Student: The target is the AraC effector-binding domain-containing protein from Lewinella sp. W8.

Target sequence: MQAVMRKVFWIVSLLGGLLSGCTGDQAPKEEILSVEETGGEEQTNTLELNYEEVMLPERHYLVFQQELSLLDMEGFLAEESSALRQAARAAGVAPLGPPTSLFYKWDTDTGRGEAAVALPVTAETKLPPYVTISLPATKALSLEFAGSYDRLSAMHFALDAEMQRRGYRAQMPSIEEYPVGPQDSVEEAEFRTRILYPIQAPVE

Starting minibinder: NELTSSEIHALATVSRPYYREVRRVRRRLAAAGLGDGGEFSRRVLEEIRAAFEARMAAKLEEIKERKRRQ

In silico complex, binder last:
Amino acid sequence: MQAVMRKVFWIVSLLGGLLSGCTGDQAPKEEILSVEETGGEEQTNTLELNYEEVMLPERHYLVFQQELSLLDMEGFLAEESSALRQAARAAGVAPLGPPTSLFYKWDTDTGRGEAAVALPVTAETKLPPYVTISLPATKALSLEFAGSYDRLSAMHFALDAEMQRRGYRAQMPSIEEYPVGPQDSVEEAEFRTRILYPIQAPVE
Amino acid sequence: NELTSSEIHALATVSRPYYREVRRVRRRLAAAGLGDGGEFSRRVLEEIRAAFEARMAAKLEEIKERKRRQ
């Protein structure tokens, strides 16, 4: 049956239009414009935010790391984190902490860069095809927040601004941890996310 | 030429809707008995991708313009 047009639907209209012609609820161009209303980077700094300087110990992770386009990032993180968790569970590997995403360098001109899905494990853990990596002990600035991932962009802007206020420069990779995520709850209001930016030592 | 972490995550305003749209369309294709490998399905998914690539390019250009003004 022909798909009914939605608010985002040059694409859904094309699927629908190929099979039946008219879709139900919106003009085609309006569908392209149905990018979810984000919280916007500016508007999200009205909440009390808890920054913490922490010393991260040496850590080990099972990872799957790839070069990818920014457009593919959300799908990569969601799907490959789930696959990694399922593989660890099936092999009896118990993570030492929450699911984690690692963000490396991203090129403005190509829109490509590197990210990894990760699970914290012992250094001796092996689970092919995943690789176990080690990250060195480092100081980091941490920000934890509750709620939907729609808040992530605003929280990253807030943490970046706080890094600048303290005179810190970030060192790659940036870290997201998901103490409570889709693996734990269907209620987005219950999600808890921790963002950590490792701090580069001063150069003077 | 490198994006900051905050700029990377600003682009989630494009990649998250893209991911949701691809998932929704794949479910509809599967319900119609069409797999990802068929020519119709590939053309539909390619058109979706092309449209979101244009949105991503526009957003990247917006970020580059903002950085030039700083």

All structures and effects on binding here are computed, with nothing measured.

Does Ala10→Leu, in the binder's first helix, undermine what the starting design does well?

Tutor: No, it is predicted to build on it, and this becomes the working design. Ala10 rests against target Phe157, whereas leucine only grazes target Ser153. The binder shifts: its Ser5 loses a hydrogen bond to target Ser174, but its Glu2 and Leu3 backbones gain bonds to target Thr108, and its Lys64 meets target Asp109. The benefit may come from that repositioning.

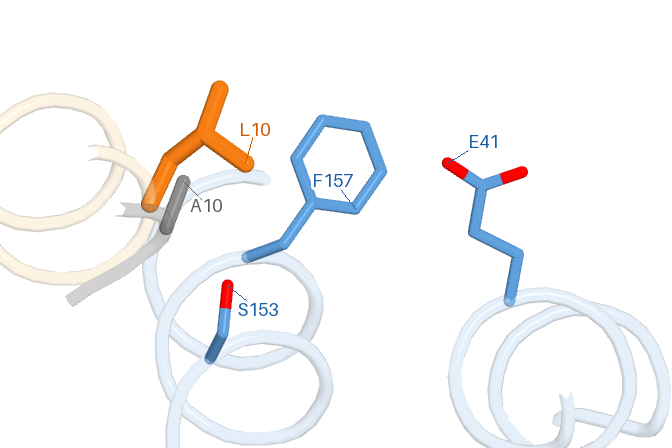
Ala10→Leu, with the old side chain gray, the new one orange, and target Glu41, Ser153 and Phe157 blue. Here and below, any dashes link polar atoms that lie close in one sampled model; the text counts only contacts that most of the models share.

Student: What's the effect of Ser15→Glu + Arg16→Gln + Ala51→Phe?

Tutor: Negative, and strongly so in the prediction. Binder Ser15 hydrogen-bonds to the target backbone around Leu70 to Glu74, while glutamate finds no lasting contact. Neutral Gln16 touches target Leu71 but cannot replace arginine's salt bridges to target Glu74 and Asp150. Phe51, in the binder's second helix, gains target Val4 and Met5. The polar losses probably dominate, though no edit is isolated.

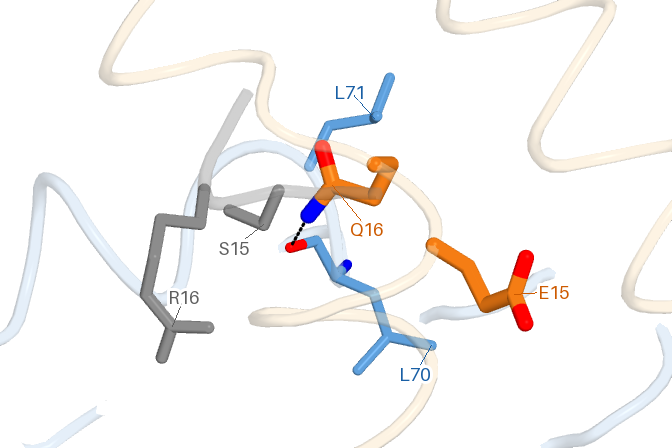
Ser15→Glu + Arg16→Gln near target Leu70 and Leu71, with the old binder overlaid on the new pose.

Student: Is the interaction likely to be reinforced by Arg16→Glu alone?

Tutor: No, likely undermined. Glutamate still touches target Glu74, but arginine's salt bridges and its hydrogen bond to the target's Tyr149 backbone disappear. Binder Arg20 also loses its bridge to target Asp150. This acidic patch seems to want a positive partner.

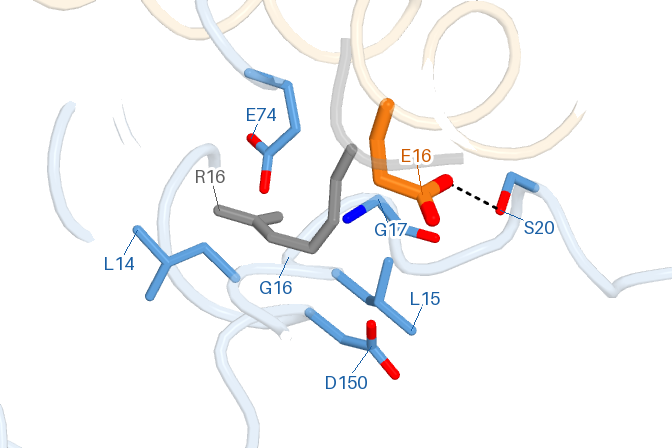
Arg16→Glu, with target residues including Glu74 and Asp150.

Student: Can you tell me whether Ile48→Ala + Glu53→Val + Lys64→His, in the second helix, damages the interface?

Tutor: Yes, binding likely suffers badly. In the working design, Glu53 lies against target Leu71, Lys64 engages target Thr108 and Asp109, and Ile48 has no stable target contact. The candidate cannot be placed reliably on the target, so its contacts, and the edit responsible, are unknown.

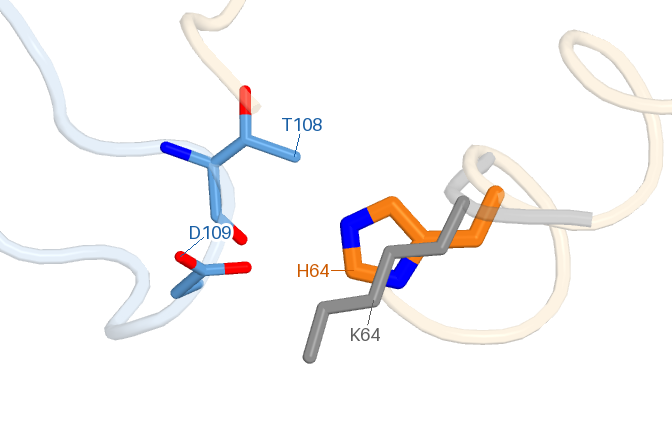
Lys64→His beside target Thr108 and Asp109, with the candidate overlaid on the earlier pose.

Student: Does Ile8→Leu, in the first helix, undermine the working design?

Tutor: No, it keeps pace in predicted binding. Leucine retains isoleucine's contact with target Trp106 and adds target Met73 and Phe103. Touching more of this hydrophobic patch brings no clear gain, so Ile8 stays.

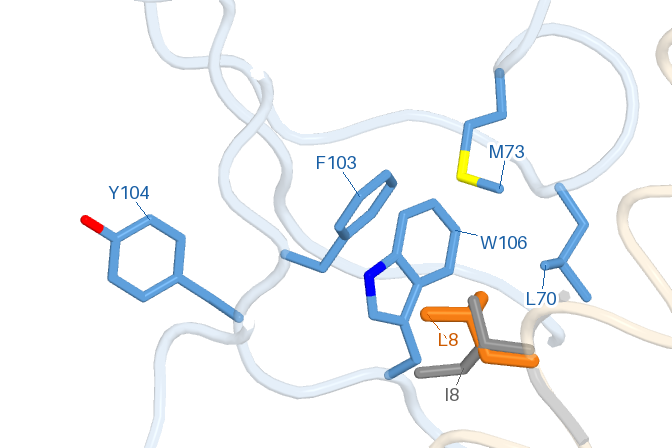
Ile8→Leu among target Leu70, Met73, Phe103, Tyr104 and Trp106.

Student: What's the effect of Arg66→His?

Tutor: Neutral, by prediction. Near the end of the binder's second helix, neither side chain holds on to the target. The edit is set aside.

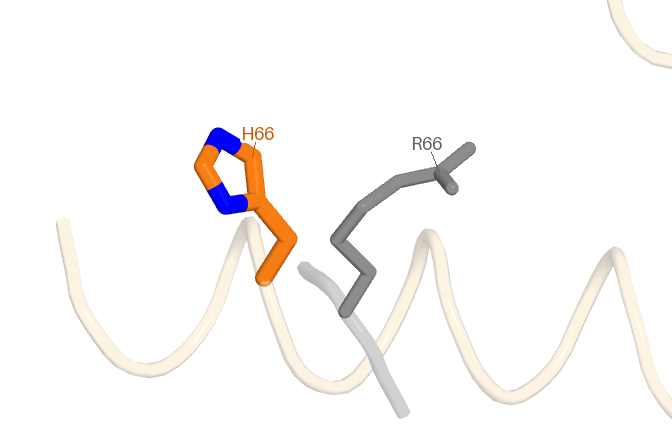
Arg66→His, with no target residue near enough to draw.

Student: Is Asn1→Met likely to reinforce the interaction?

Tutor: No, it is likely left as is. Either residue at the tip of the binder's opening loop bonds to target Thr108 through its backbone. Methionine adds packing there, perhaps offset by binder Glu2 and Leu3 losing their bonds to that threonine. Asn1 stays.

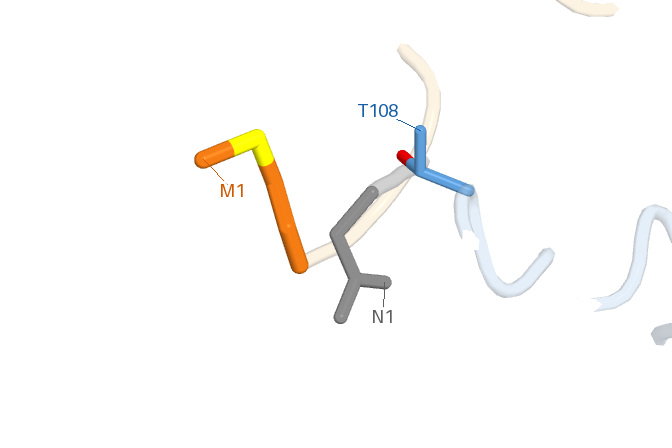
Asn1→Met beside target Thr108.

Student: Would His9→Ile + Met56→Trp + Leu60→Ser damage the interface?

Tutor: Yes, binding likely suffers greatly. In the binder's first helix, position 9 trades target Phe103 and His156 for Phe157. In the second, bulky Trp56 keeps target Leu70 but swaps Leu71 for Gly111, and Ser60 loses leucine's faint touch on the target's Thr108 loop. Binder Asn1 also loses its backbone bonds to that loop. The blame cannot be assigned to one edit.

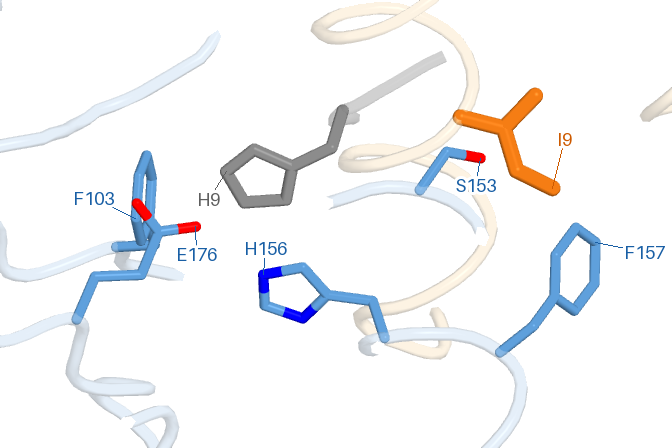
His9→Ile, with target residues including Phe103, His156 and Phe157.

Student: Does Thr13→Asp, in the first helix, undermine what the working design does well?

Tutor: No, it is expected to keep pace. Threonine only brushes target Ser153, while aspartate hydrogen-bonds to it. The cost of taking water away from a charged group may cancel that gain. Thr13 stays.

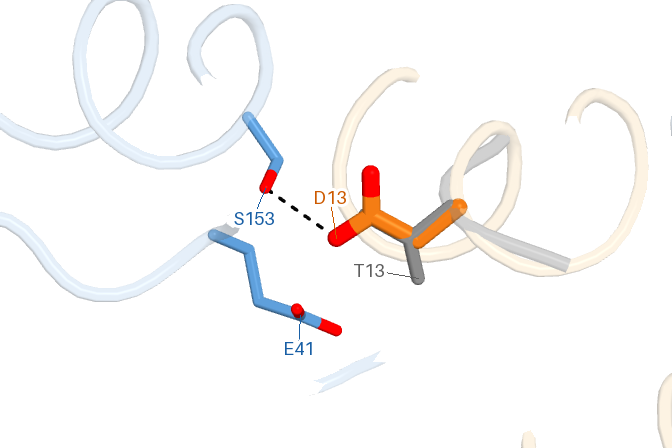
Thr13→Asp near target Glu41 and Ser153, with the old binder overlaid on the new pose.

Student: How does Glu2→Leu + Ser5→Asn + Arg66→His affect binding?

Tutor: Positively, in the prediction, and all three edits enter the working design. The contacts don't explain why. Binder position 2 still lies against target Lys105 and bonds through its backbone to target Thr108, position 5 still meets target Tyr197, and position 66 remains free. Since Arg66→His alone is neutral, the other two are likelier contributors, but neither is isolated.

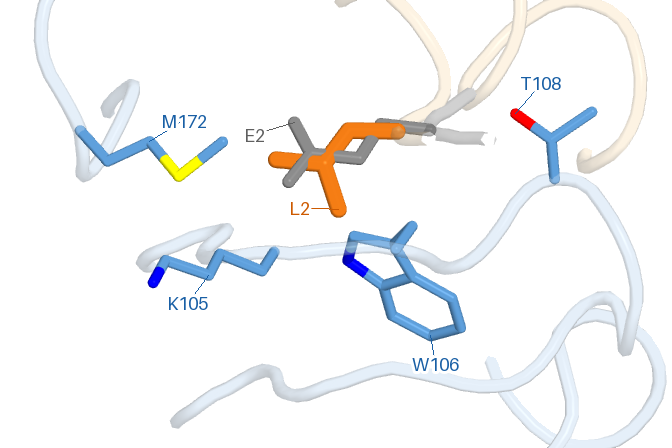
Glu2→Leu with target Lys105, Trp106, Thr108 and Met172.

Student: Is the interaction likely to be reinforced by Ile8→Met?

Tutor: No, likely weakened. Methionine keeps target Trp106 and adds Phe103, but the binder moves. Its Leu2 and Leu3 lose backbone bonds to target Thr108, and its Ser15 loses one to target Leu70. Since leucine is tolerated here, methionine's longer, unbranched shape may be the problem.

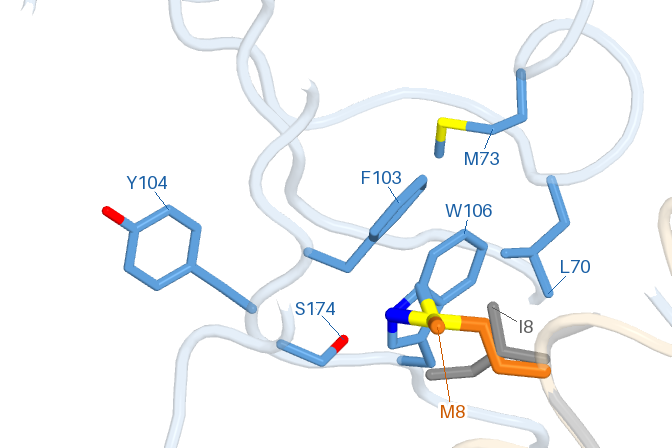
Ile8→Met, with target residues including Leu70, Phe103 and Trp106.

Student: Can you tell me whether Ser6→Pro + Tyr18→His + Lys59→Leu damages the interface?

Tutor: Yes, binding likely suffers severely. Early in the binder's first helix, Ser6 hydrogen-bonds to target Asp160 through both side chain and backbone. Proline still packs there, but has neither a hydroxyl nor an amide hydrogen to donate. Binder His18 loses tyrosine's contact with target Leu71, and binder Ser15 lets go of target Leu70 and Leu71. Binder position 59 has no lasting contact either way. The individual effects cannot be separated.

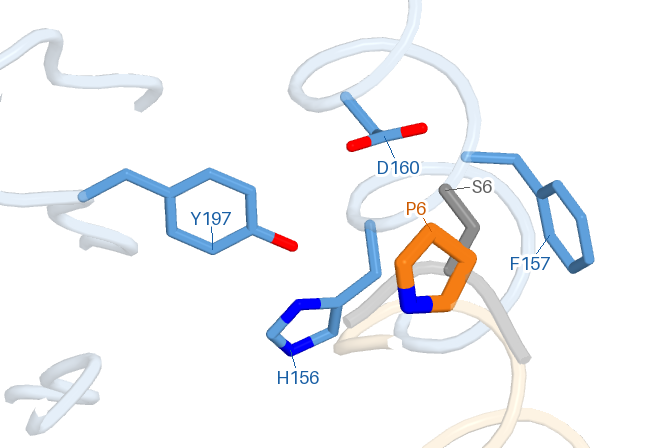
Ser6→Pro with target His156, Phe157, Asp160 and Tyr197.

Student: Does Glu47→Ala, in the second helix, undermine the working design?

Tutor: No, modelled binding keeps pace. Glutamate only skims target Met1, Gln2 and Met5, so alanine probably gives up little by missing them. Binder Lys64 also stops packing against target Asp109, without evident cost. Glu47 stays.

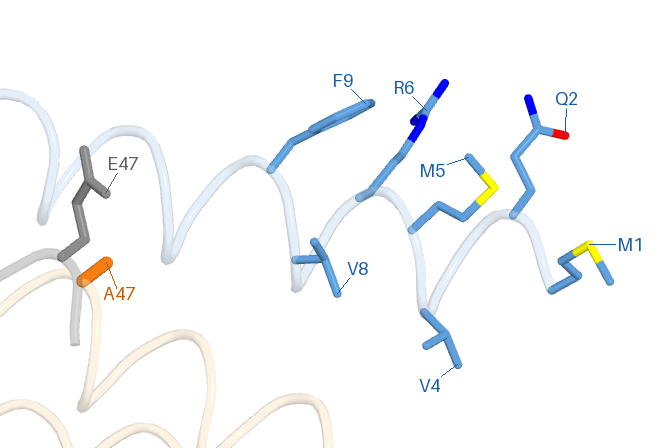
Glu47→Ala, with target residues including Met1, Gln2 and Met5.

Student: What's the effect of Glu21→Leu, in the first helix?

Tutor: Negative, as predicted. Glutamate has no regular target partner, and leucine finds target Val12, but the binder shifts and its Glu53 leaves target Leu71. The new hydrophobic contact may draw it into a poorer position.

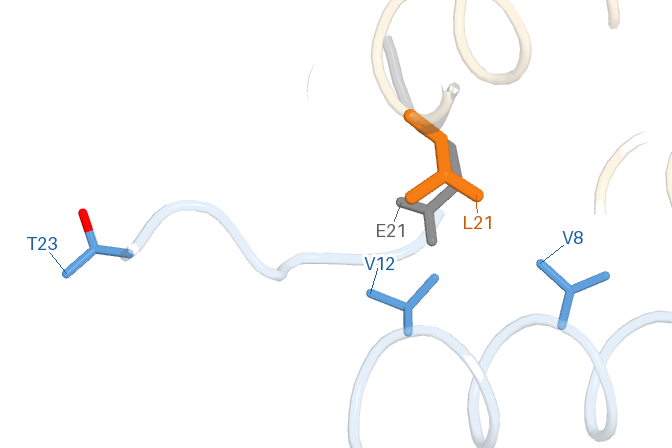
Glu21→Leu with target Val8, Val12 and Thr23.

Student: Is His9→Tyr + Pro17→Asn + Arg24→Asn, all in the first helix, likely to reinforce the interaction?

Tutor: No, it likely undermines it greatly. Tyrosine still sits against target Phe103 and His156 but lacks histidine's hydrogen bond to the latter. Binder positions 17 and 24 have no stable target contact before or after, though they could affect helix shape. Binder Leu2 and Leu3 lose bonds to target Thr108, as does binder Tyr19 to target Glu79. Any of the edits could contribute.

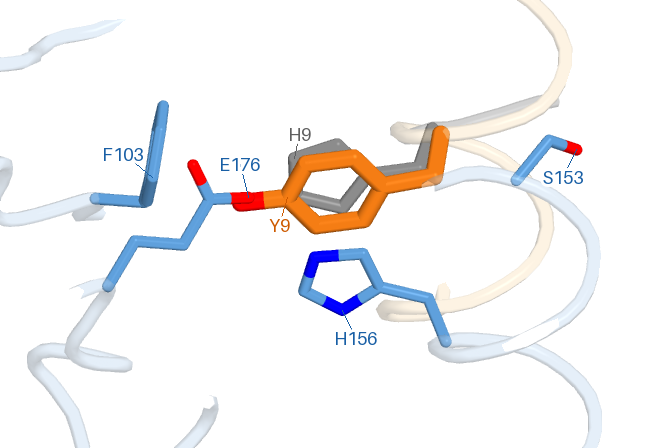
His9→Tyr with target Phe103, Ser153, His156 and Glu176.

Student: Which design comes out best?

Tutor: The one carrying Glu2→Leu + Ser5→Asn + Ala10→Leu + Arg66→His. It is predicted to bind far better than the start, with a confidently modelled interface.

Final sequence: NLLTNSEIHLLATVSRPYYREVRRVRRRLAAAGLGDGGEFSRRVLEEIRAAFEARMAAKLEEIKEHKRRQ

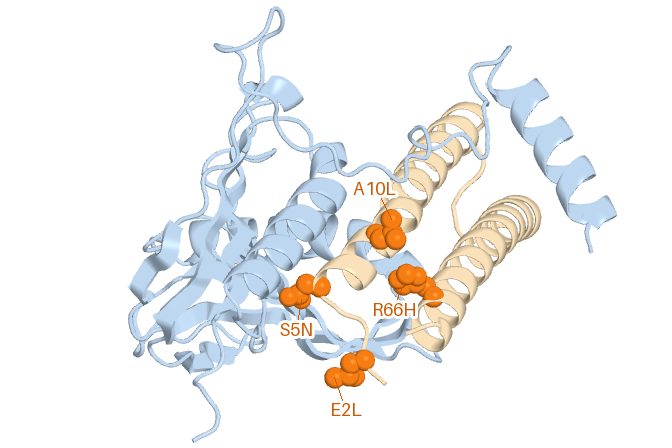
The final complex, with the target pale blue, the binder pale orange, and side chains that differ from the start as orange spheres.

Student: What does this target want from a binder?

Tutor: The predictions favor an opening loop whose backbone bonds to target Trp106 and Thr108, a branched hydrophobic residue at binder position 8 against target Trp106, and positive charge, as in binder Arg16 and Arg20, facing the target's Glu74 and Asp150 patch. They also favor binder Leu10, and Leu2 with Asn5 as part of a combined change, though direct contacts explain little of those gains.

With less certainty, because the evidence comes from grouped edits, they favor small hydrogen-bonding serines at binder positions 6 and 15, for target Asp160 and the backbone around target Leu71. The same goes for binder His9 against target Phe103 and His156, binder Tyr18 and Met56 over the target's Leu70 and Leu71 patch, and binder Lys64 at target Asp109.

They argue against an acid at binder position 16, methionine at 8, leucine at 21 and, more tentatively, proline at 6. An added contact tends not to pay when it displaces existing ones.